# Fitting a nanobody to an archaeal DUF4325 protein

The starting design is a 120-residue nanobody modelled against a mostly helical surface of its target, a DUF4325 domain-containing protein from Archaea. Nothing here is measured experimentally: structures and binding effects alike are computational predictions.

Target sequence: MSTSDKIIMISERVSKDLALRGIVDVLFDYIESLKESEVVIDFSEVTSITRSFAHQYSLRKKSSKKNISEVNMPVNIRKMFDIVENKYKKTKLIEIGSVKPIVV

Starting nanobody: QLQLVETGGGLVKPGGSLRLSCVVSGFSISSATMAWVRQAPGKELEWVSDINVGAGRTYYADSVKGRFTISTDNAKNTLYLQMSSLKPEDTAVYYCARIVFTDSRLESYWGQGTQVTVSS

Co-folded model of the target and the binder:
Amino acid sequence: MSTSDKIIMISERVSKDLALRGIVDVLFDYIESLKESEVVIDFSEVTSITRSFAHQYSLRKKSSKKNISEVNMPVNIRKMFDIVENKYKKTKLIEIGSVKPIVV
Amino acid sequence: QLQLVETGGGLVKPGGSLRLSCVVSGFSISSATMAWVRQAPGKELEWVSDINVGAGRTYYADSVKGRFTISTDNAKNTLYLQMSSLKPEDTAVYYCARIVFTDSRLESYWGQGTQVTVSS
Repeated sequence: MSTSDKIIMISERVSKDLALRGIVDVLFDYIESLKESEVVIDFSEVTSITRSFAHQYSLRKKSSKKNISEVNMPVNIRKMFDIVENKYKKTKLIEIGSVKPIVV
Repeated sequence: QLQLVETGGGLVKPGGSLRLSCVVSGFSISSATMAWVRQAPGKELEWVSDINVGAGRTYYADSVKGRFTISTDNAKNTLYLQMSSLKPEDTAVYYCARIVFTDSRLESYWGQGTQVTVSS
């Protein structure tokens, strides 16, 4: 790991249970203020996440000026991120016929 | 010592208005994210609105957007929530919260809450 990376253990810095969506904005305001251009979010020991938290995380990551990556994500947490990133919605659109997916 | 004190709750009819206030001492409200979070009977906490003056950011939950307005008066170190077009579904205890992320960890500070009841 390079000396230019910032590592954030989210279970220690925030909580093992990632619940309130507004906490994401506070976290990302901090991330955007960092000098490092690469930020690693370590999901070790995270036990739960709400849909609202995961959704806001995905939005803020998408608009971030930083190069953000995740490590050690537990399976249940990864599944929630799959849900909020529209993987099931894309499958549903294909199933309902001629509607073309719209990239947003 | 850091304190957050909510006032302005009460009983109001549907369609009515209330303004909640949160007087803060021990820190400047412009230095952190300030939030309104509510809890309806038997429900989980719901993040209603927040403001961070330094970041130039405000947020409203979809359920309140267009009806509620968050604001600050920095001279009085006071956070407000102006609530209009109130619905029975807005019935809850409303908490004022200060949220900061330090190099050590996220810290949150909450007031005691103020009850809002919307009923005929």

Residues are numbered sequentially along each chain, not by an antibody scheme.

The nanobody's CDR3 loop hydrogen-bonds to target R13, while its I99, F101 and L106 cover a largely hydrophobic patch formed by target V14, I23, V26, L27 and Y30. In CDR2, R57 forms salt bridges with target D25 and D29, and Y59 lies against target R21. Framework W47 rests on target L20, G22 and I23, and T33 of CDR1 meets target V26.

Every mutation is in the nanobody. Each variant is built from, and compared with, the best design so far, called the working design.

## A55V

If A55V were made in CDR2, would predicted binding suffer?

Result: No, it is predicted to improve, and V55 joins the working design. Alanine and valine both only graze target D29, so the contacts do not explain the gain. The larger side chain may fill a little more space at the edge of the interface.

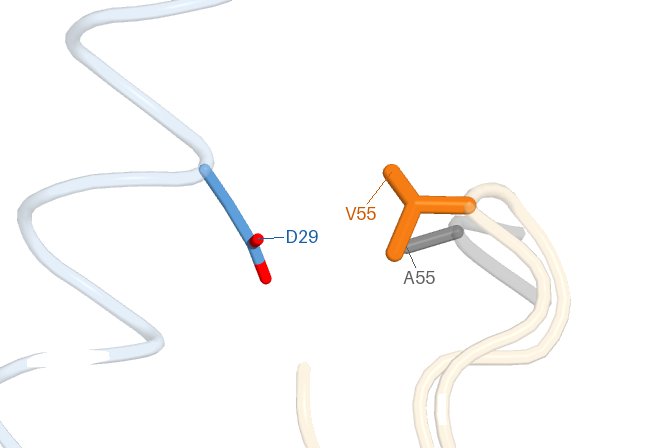
A55V beside target D29, with the old side chain in gray, the new one in orange and the target in blue. Throughout, dashed lines are the polar contacts of just the one model drawn; some don't hold up in repeat predictions, and the text doesn't count them.

## R57K

Where does R57K, in CDR2, stand relative to the working design?

Result: Far behind it in predicted binding. Arginine lies against target D25 and forms a salt bridge with D29, despite the like charge of target R60 nearby. With lysine, the nanobody has no reliable modelled placement. Since the positive charge is preserved, arginine's reach and its flat, hydrogen-bonding guanidinium group probably matter too.

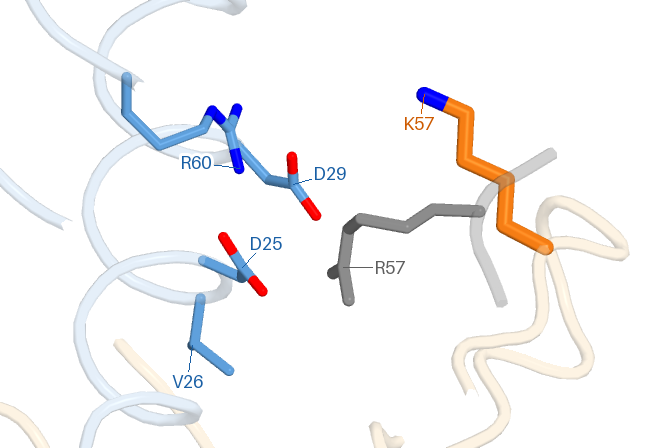
R57K with target D25, V26, D29 and R60.

## R57S

Which is predicted to bind more strongly, R57S or the working design?

Result: The working design, by a wide margin. The variant's binding arrangement is too uncertain to interpret. Serine is short and neutral, so it presumably replaces neither arginine's packing against target D25 nor its salt bridge to D29.

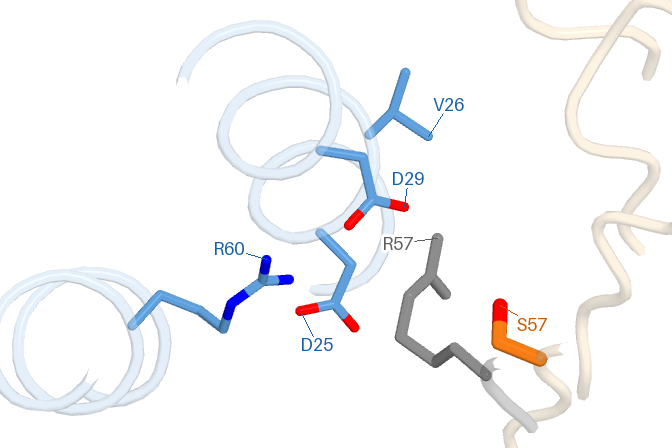
R57S near target D25, V26, D29 and R60.

## F101R

True or false: F101R, in CDR3, would favor binding.

Result: False; it is predicted to disfavor binding severely. Phenylalanine nestles among target R13, V14, L27 and Y30, whereas arginine yields no trustworthy model of the complex. The likely cost is putting a charge where an aromatic ring covers mostly nonpolar surface.

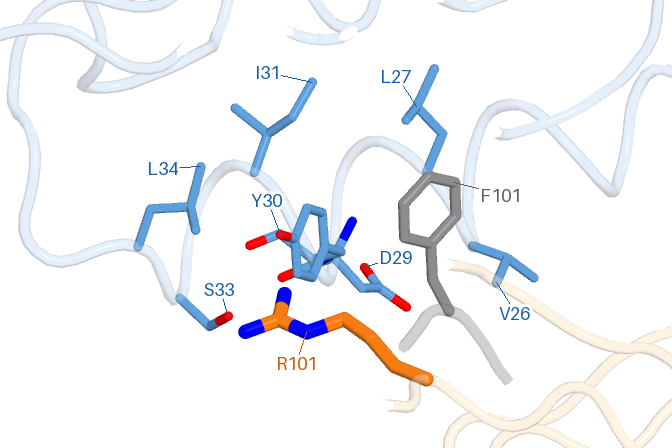
F101R laid onto the working design's pose, with target residues including V26, L27 and Y30.

## D103Y

Would binding suffer if CDR3 carried D103Y?

Result: Yes, the computed binding weakens. Aspartate makes a backbone hydrogen bond with target R13 and also hydrogen-bonds to target Y30. Tyrosine keeps neither bond and merely brushes R13, which suggests that its bulky ring fits this part of the loop poorly.

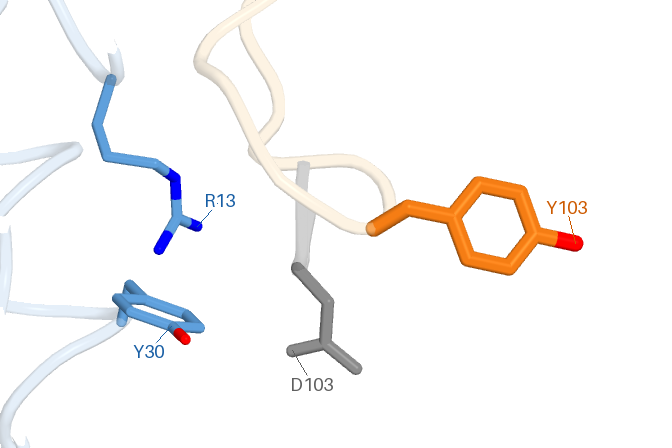
D103Y with target R13 and Y30.

## I99E

Where does the CDR3 mutation I99E place against the working design?

Result: Its predicted binding falls far behind. Isoleucine sits against target I23 and V26, and with glutamate no dependable pose emerges. These hydrocarbon side chains offer a carboxylate nothing to replace the water it would shed, a plausible reason for the loss.

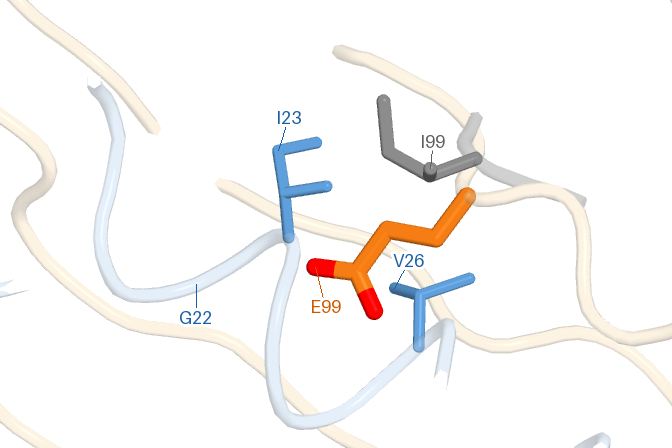
I99E overlaid on the working design's pose, beside target G22, I23 and V26.

## S104D

Rank S104D, in CDR3, against the working design: which binds more strongly?

Result: Neither; the predictions are about equal, and serine stays. Both residues make a backbone hydrogen bond with target R13. Aspartate gains no salt bridge to that arginine, so placing opposite charges near each other need not produce a useful pair.

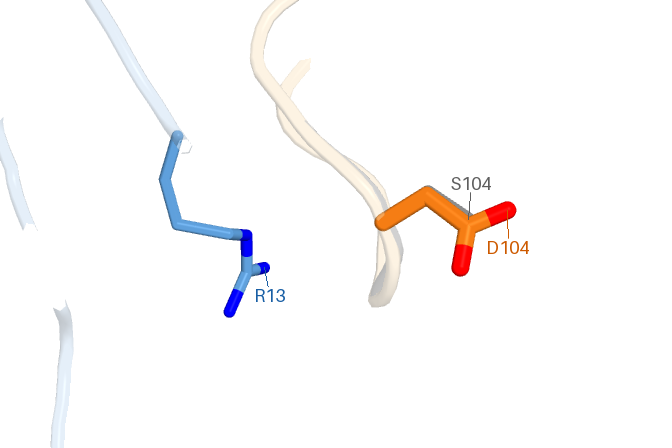
S104D beside target R13.

## I99F

True or false: I99F would favor binding to the target.

Result: True in the prediction, and F99 is carried forward with V55. Phenylalanine contacts target I23 and V26 just as isoleucine does, and nanobody L106 now reaches target V26 as well. The larger ring probably fills the space over this hydrophobic patch more completely.

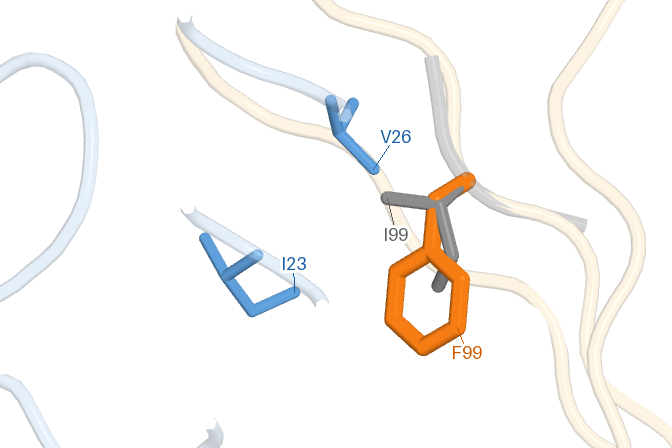
I99F with target I23 and V26.

## R57Y

If R57Y were made, would binding suffer?

Result: Yes, it is expected to weaken. Here arginine forms salt bridges with target D25 and D29 and leans on D25. Tyrosine instead packs against and hydrogen-bonds to D29, while nanobody N52 loses its own hydrogen bond to that residue. A neutral donor seems an incomplete substitute for arginine at this acidic site.

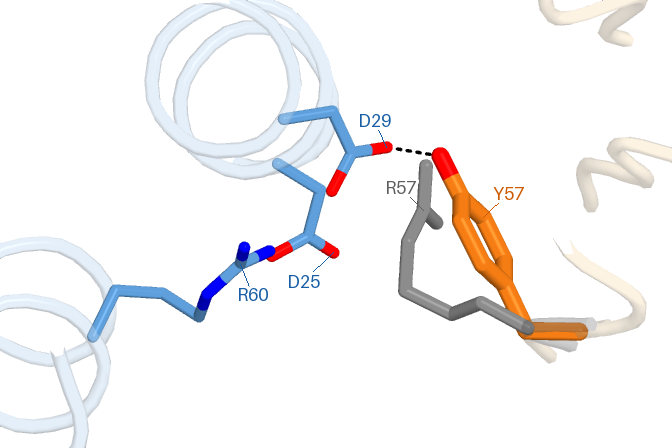
R57Y with target D25, D29 and R60.

## V55N

Where does V55N stand relative to the working design?

Result: Behind it in modelled binding. Asparagine hydrogen-bonds to target D29, which valine only skims, so the contacts alone would suggest a gain. One possible explanation is that both polar groups already bond well with water and profit little from pairing.

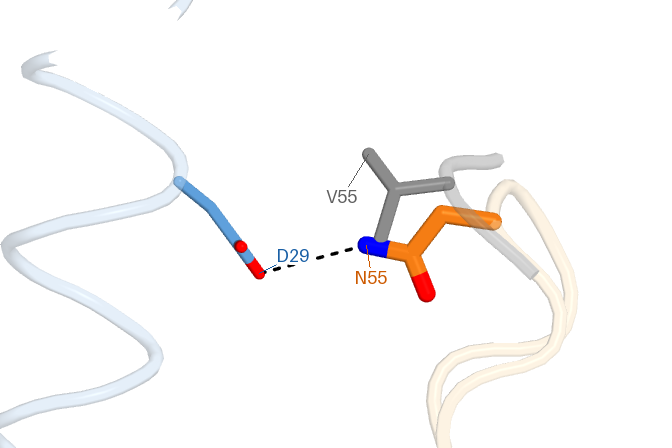
V55N beside target D29.

## L106G

Which binds more strongly, the CDR3 variant L106G or the working design?

Result: The working design is predicted to be much stronger. Leucine pairs its backbone with that of target R13 and lays its side chain across target V14, I23 and V26. Glycine retains only a glancing contact with R13, and nanobody S104 and R105 lose their hold on that residue. A new backbone hydrogen bond between nanobody T102 and target Y30 does not compensate. Leucine appears to anchor this stretch of the loop.

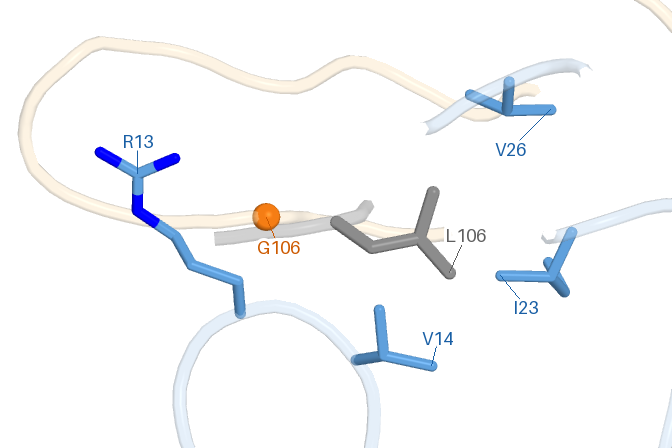
L106G with target R13, V14, I23 and V26.

## S104G

True or false: relative to the working design, S104G would favor binding.

Result: True; predicted binding improves, and G104 is kept alongside V55 and F99. Serine's backbone hydrogen bond with target R13 gives way to light contact with target R13 and Y30. Nanobody R105 gains a hydrogen bond to the backbone of target E12, though it also nears the like charge of R13. Nanobody F101 and T102 lose contacts with R13, and nanobody L106 leaves target V26.

This mixed exchange does not clearly explain the improvement. Glycine allows backbone angles that other residues resist, so it may let the loop settle with less strain.

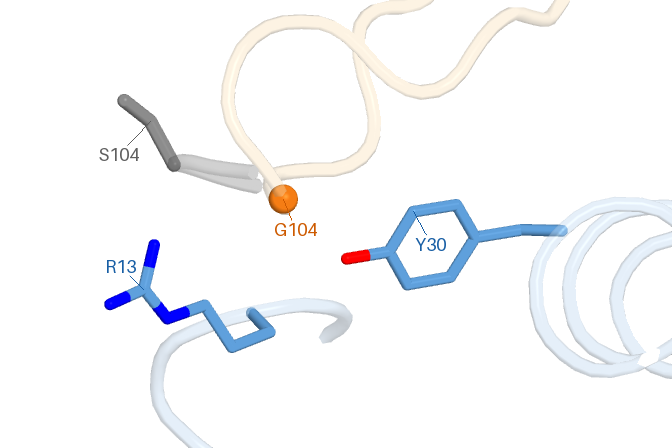
S104G with target R13 and Y30, the previous nanobody laid onto the new pose.

## L106Q

Would binding suffer with L106Q?

Result: Yes, according to the prediction. Glutamine preserves leucine's backbone pairing with target R13 and its contact with V14, but misses target I23. Nanobody F101 also comes away from target V14. The polar amide is probably a poorer match for this hydrophobic surface.

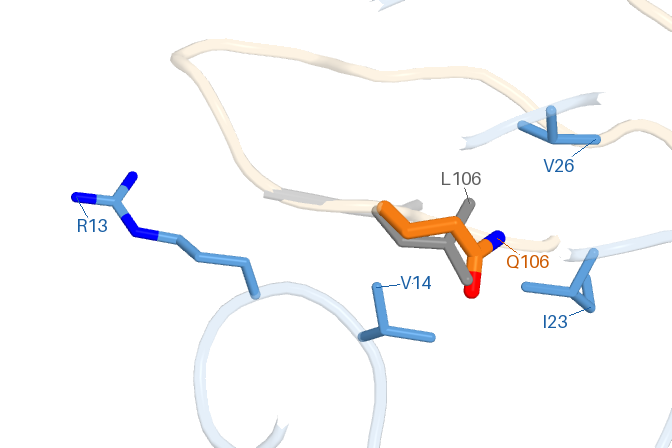
L106Q near target R13, V14, I23 and V26.

## T58I

Where does T58I, in CDR2, stand against the working design?

Result: About level in predicted binding, so threonine remains. Neither residue makes a lasting contact with the target. Although its nanobody neighbors R57 and Y59 belong to the interface, position 58 appears to lie outside it.

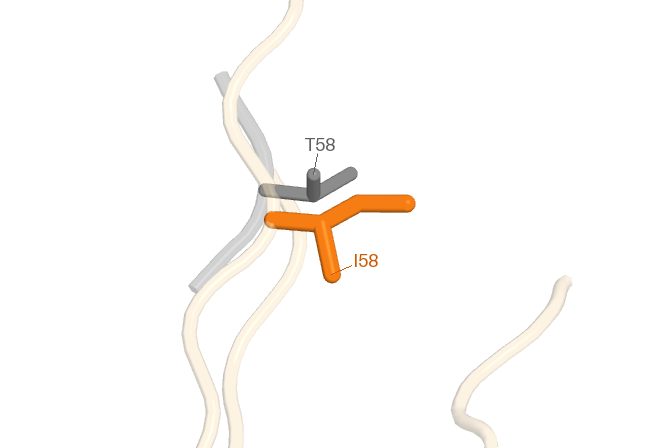
T58I, with no target residue close enough to be drawn.

## F99V

Rank F99V against the working design: which binds more strongly?

Result: The working design, with a large computed lead. Phenylalanine spans target I23 and V26, but valine reaches only V26. Nanobody D103 loses its backbone hydrogen bond with target R13, and nanobody L106 slips off target V14, although the nanobody's F101 regains contact with R13. Valine is hydrophobic too, so the shortfall is probably one of size.

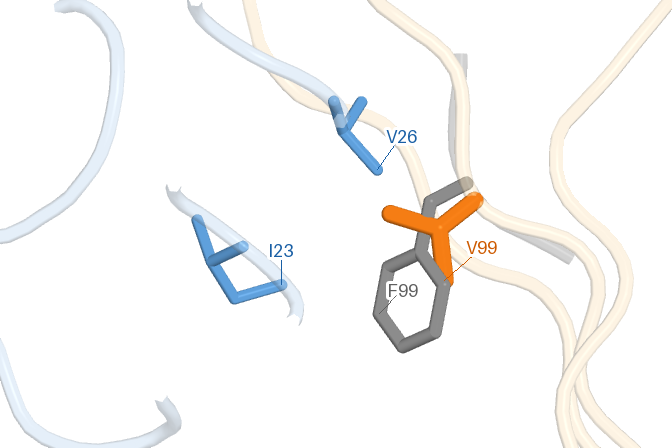
F99V with target I23 and V26.

## L106D

True or false: L106D would favor binding to the target.

Result: False; modelled binding drops sharply. Aspartate lies against target R13 and forms a salt bridge with it, but gives up leucine's backbone pairing there and its packing against target V14 and I23.

The loop's other contacts shift too. Its T102 gains a backbone hydrogen bond with R13, while its D103 trades such a bond for a salt bridge to target K6 and a hydrogen bond to target Y30. Its R105 leaves target E12 and R13. The new polar contacts apparently cannot replace the hydrophobic anchor.

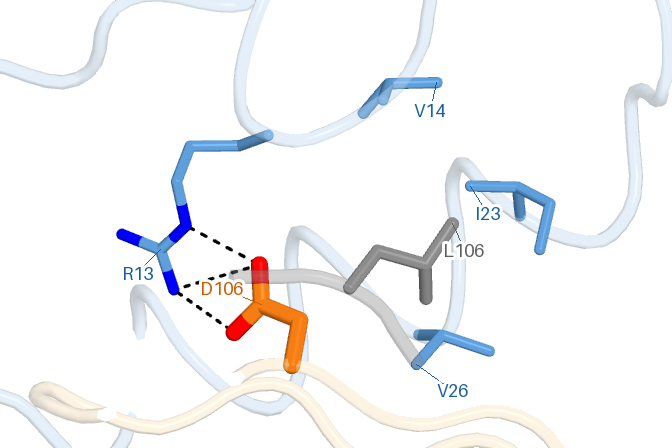
L106D with target R13, V14, I23 and V26.

## F99E

If F99E were made, would binding suffer?

Result: Yes, the predicted loss is large. Replacing the ring that covers target I23 and V26 leaves no credible bound arrangement. This echoes I99E and supports the inference that the patch rejects a buried negative charge.

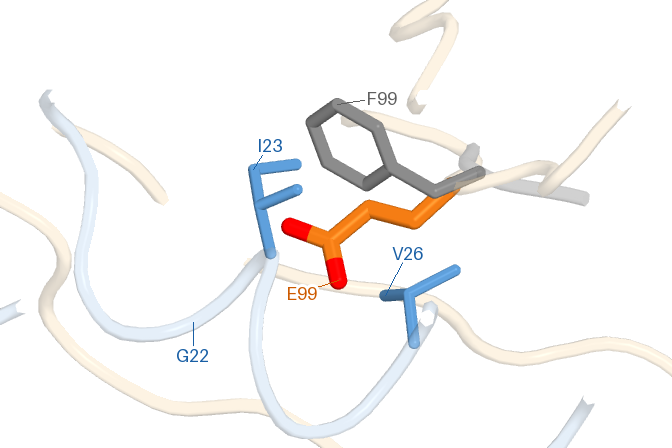
F99E superimposed on the working design's pose, with target G22, I23 and V26.

## L106I

Where does L106I stand relative to the working design?

Result: Far behind in computed binding. Isoleucine keeps the backbone pairing with target R13 and the contact with I23, but exchanges target V14 for V26. Nanobody F101 picks up target R13, while nanobody R105 moves away from it. These modest shifts hardly explain so large a loss. Isoleucine branches closer to the backbone than leucine, and that shape may fit poorly.

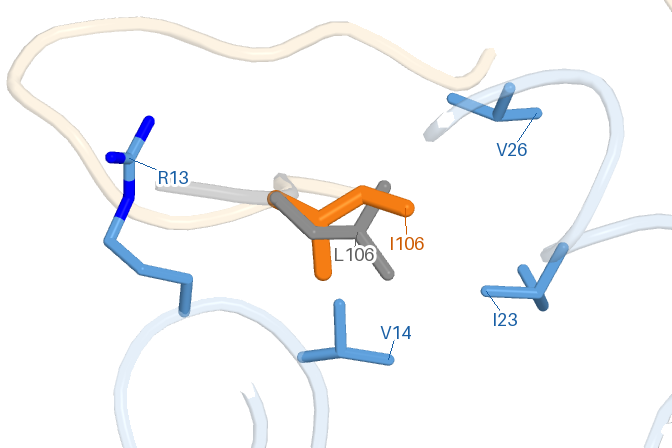
L106I beside target R13, V14, I23 and V26.

## L106V

Which binds the target more strongly, L106V or the working design?

Result: The prediction heavily favors the working design. Valine retains the backbone pairing with target R13 and the contact with V14, but loses target I23. Again nanobody F101 gains R13 as nanobody R105 withdraws from it. Shorter than leucine and branched like isoleucine, valine seems unable to bridge target V14 and I23.

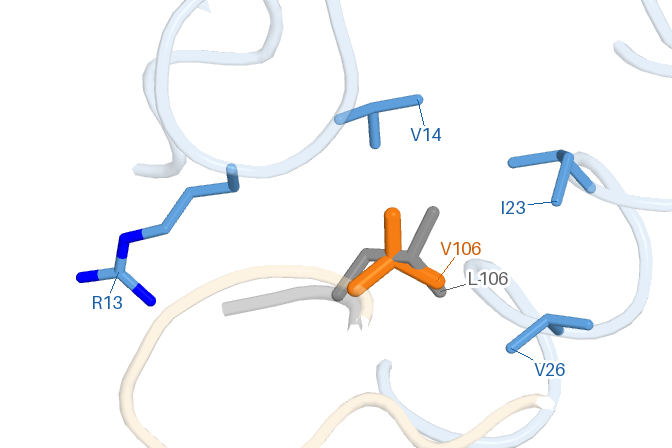
L106V with target R13, V14, I23 and V26.

## The design with A55V, I99F and S104G

The best design of the series carries A55V, I99F and S104G. It is predicted to bind far better than the starting nanobody, and its interface is modelled with confidence.

Final nanobody: QLQLVETGGGLVKPGGSLRLSCVVSGFSISSATMAWVRQAPGKELEWVSDINVGVGRTYYADSVKGRFTISTDNAKNTLYLQMSSLKPEDTAVYYCARFVFTDGRLESYWGQGTQVTVSS

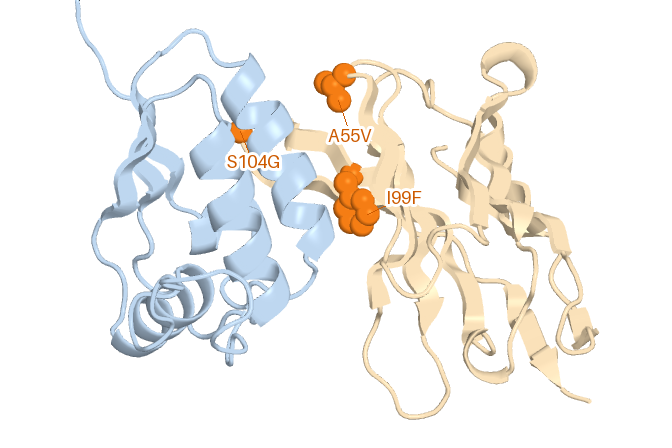
The whole final complex, with the target in pale blue, the nanobody in pale orange and the side chains that differ from the start as orange spheres.

## What this target wants from a binder

The predictions favor well-fitted hydrophobic side chains over target V14, I23, V26, L27 and Y30, supplied by nanobody F99, F101 and L106. Position 99 does best with a large nonpolar ring. Position 106 prefers leucine, the only residue tried there that contacts both target V14 and I23 while pairing with the backbone of R13. Nearby, the loop does better with aspartate than tyrosine at 103, and with glycine than serine or aspartate at 104.

At the target's acidic D25 and D29, the predictions favor arginine at nanobody position 57, with valine beside it at 55. Nanobody T33, L45, W47 and Y59 add packing in the final model, though no variant tests them.

The changes to avoid, on these predictions, are charged residues at nanobody positions 99, 101 and 106, a small side chain at 99, and substitutes for R57 or L106, even close chemical relatives. An added hydrogen bond or salt bridge is no guarantee of better predicted binding, especially when it costs hydrophobic packing.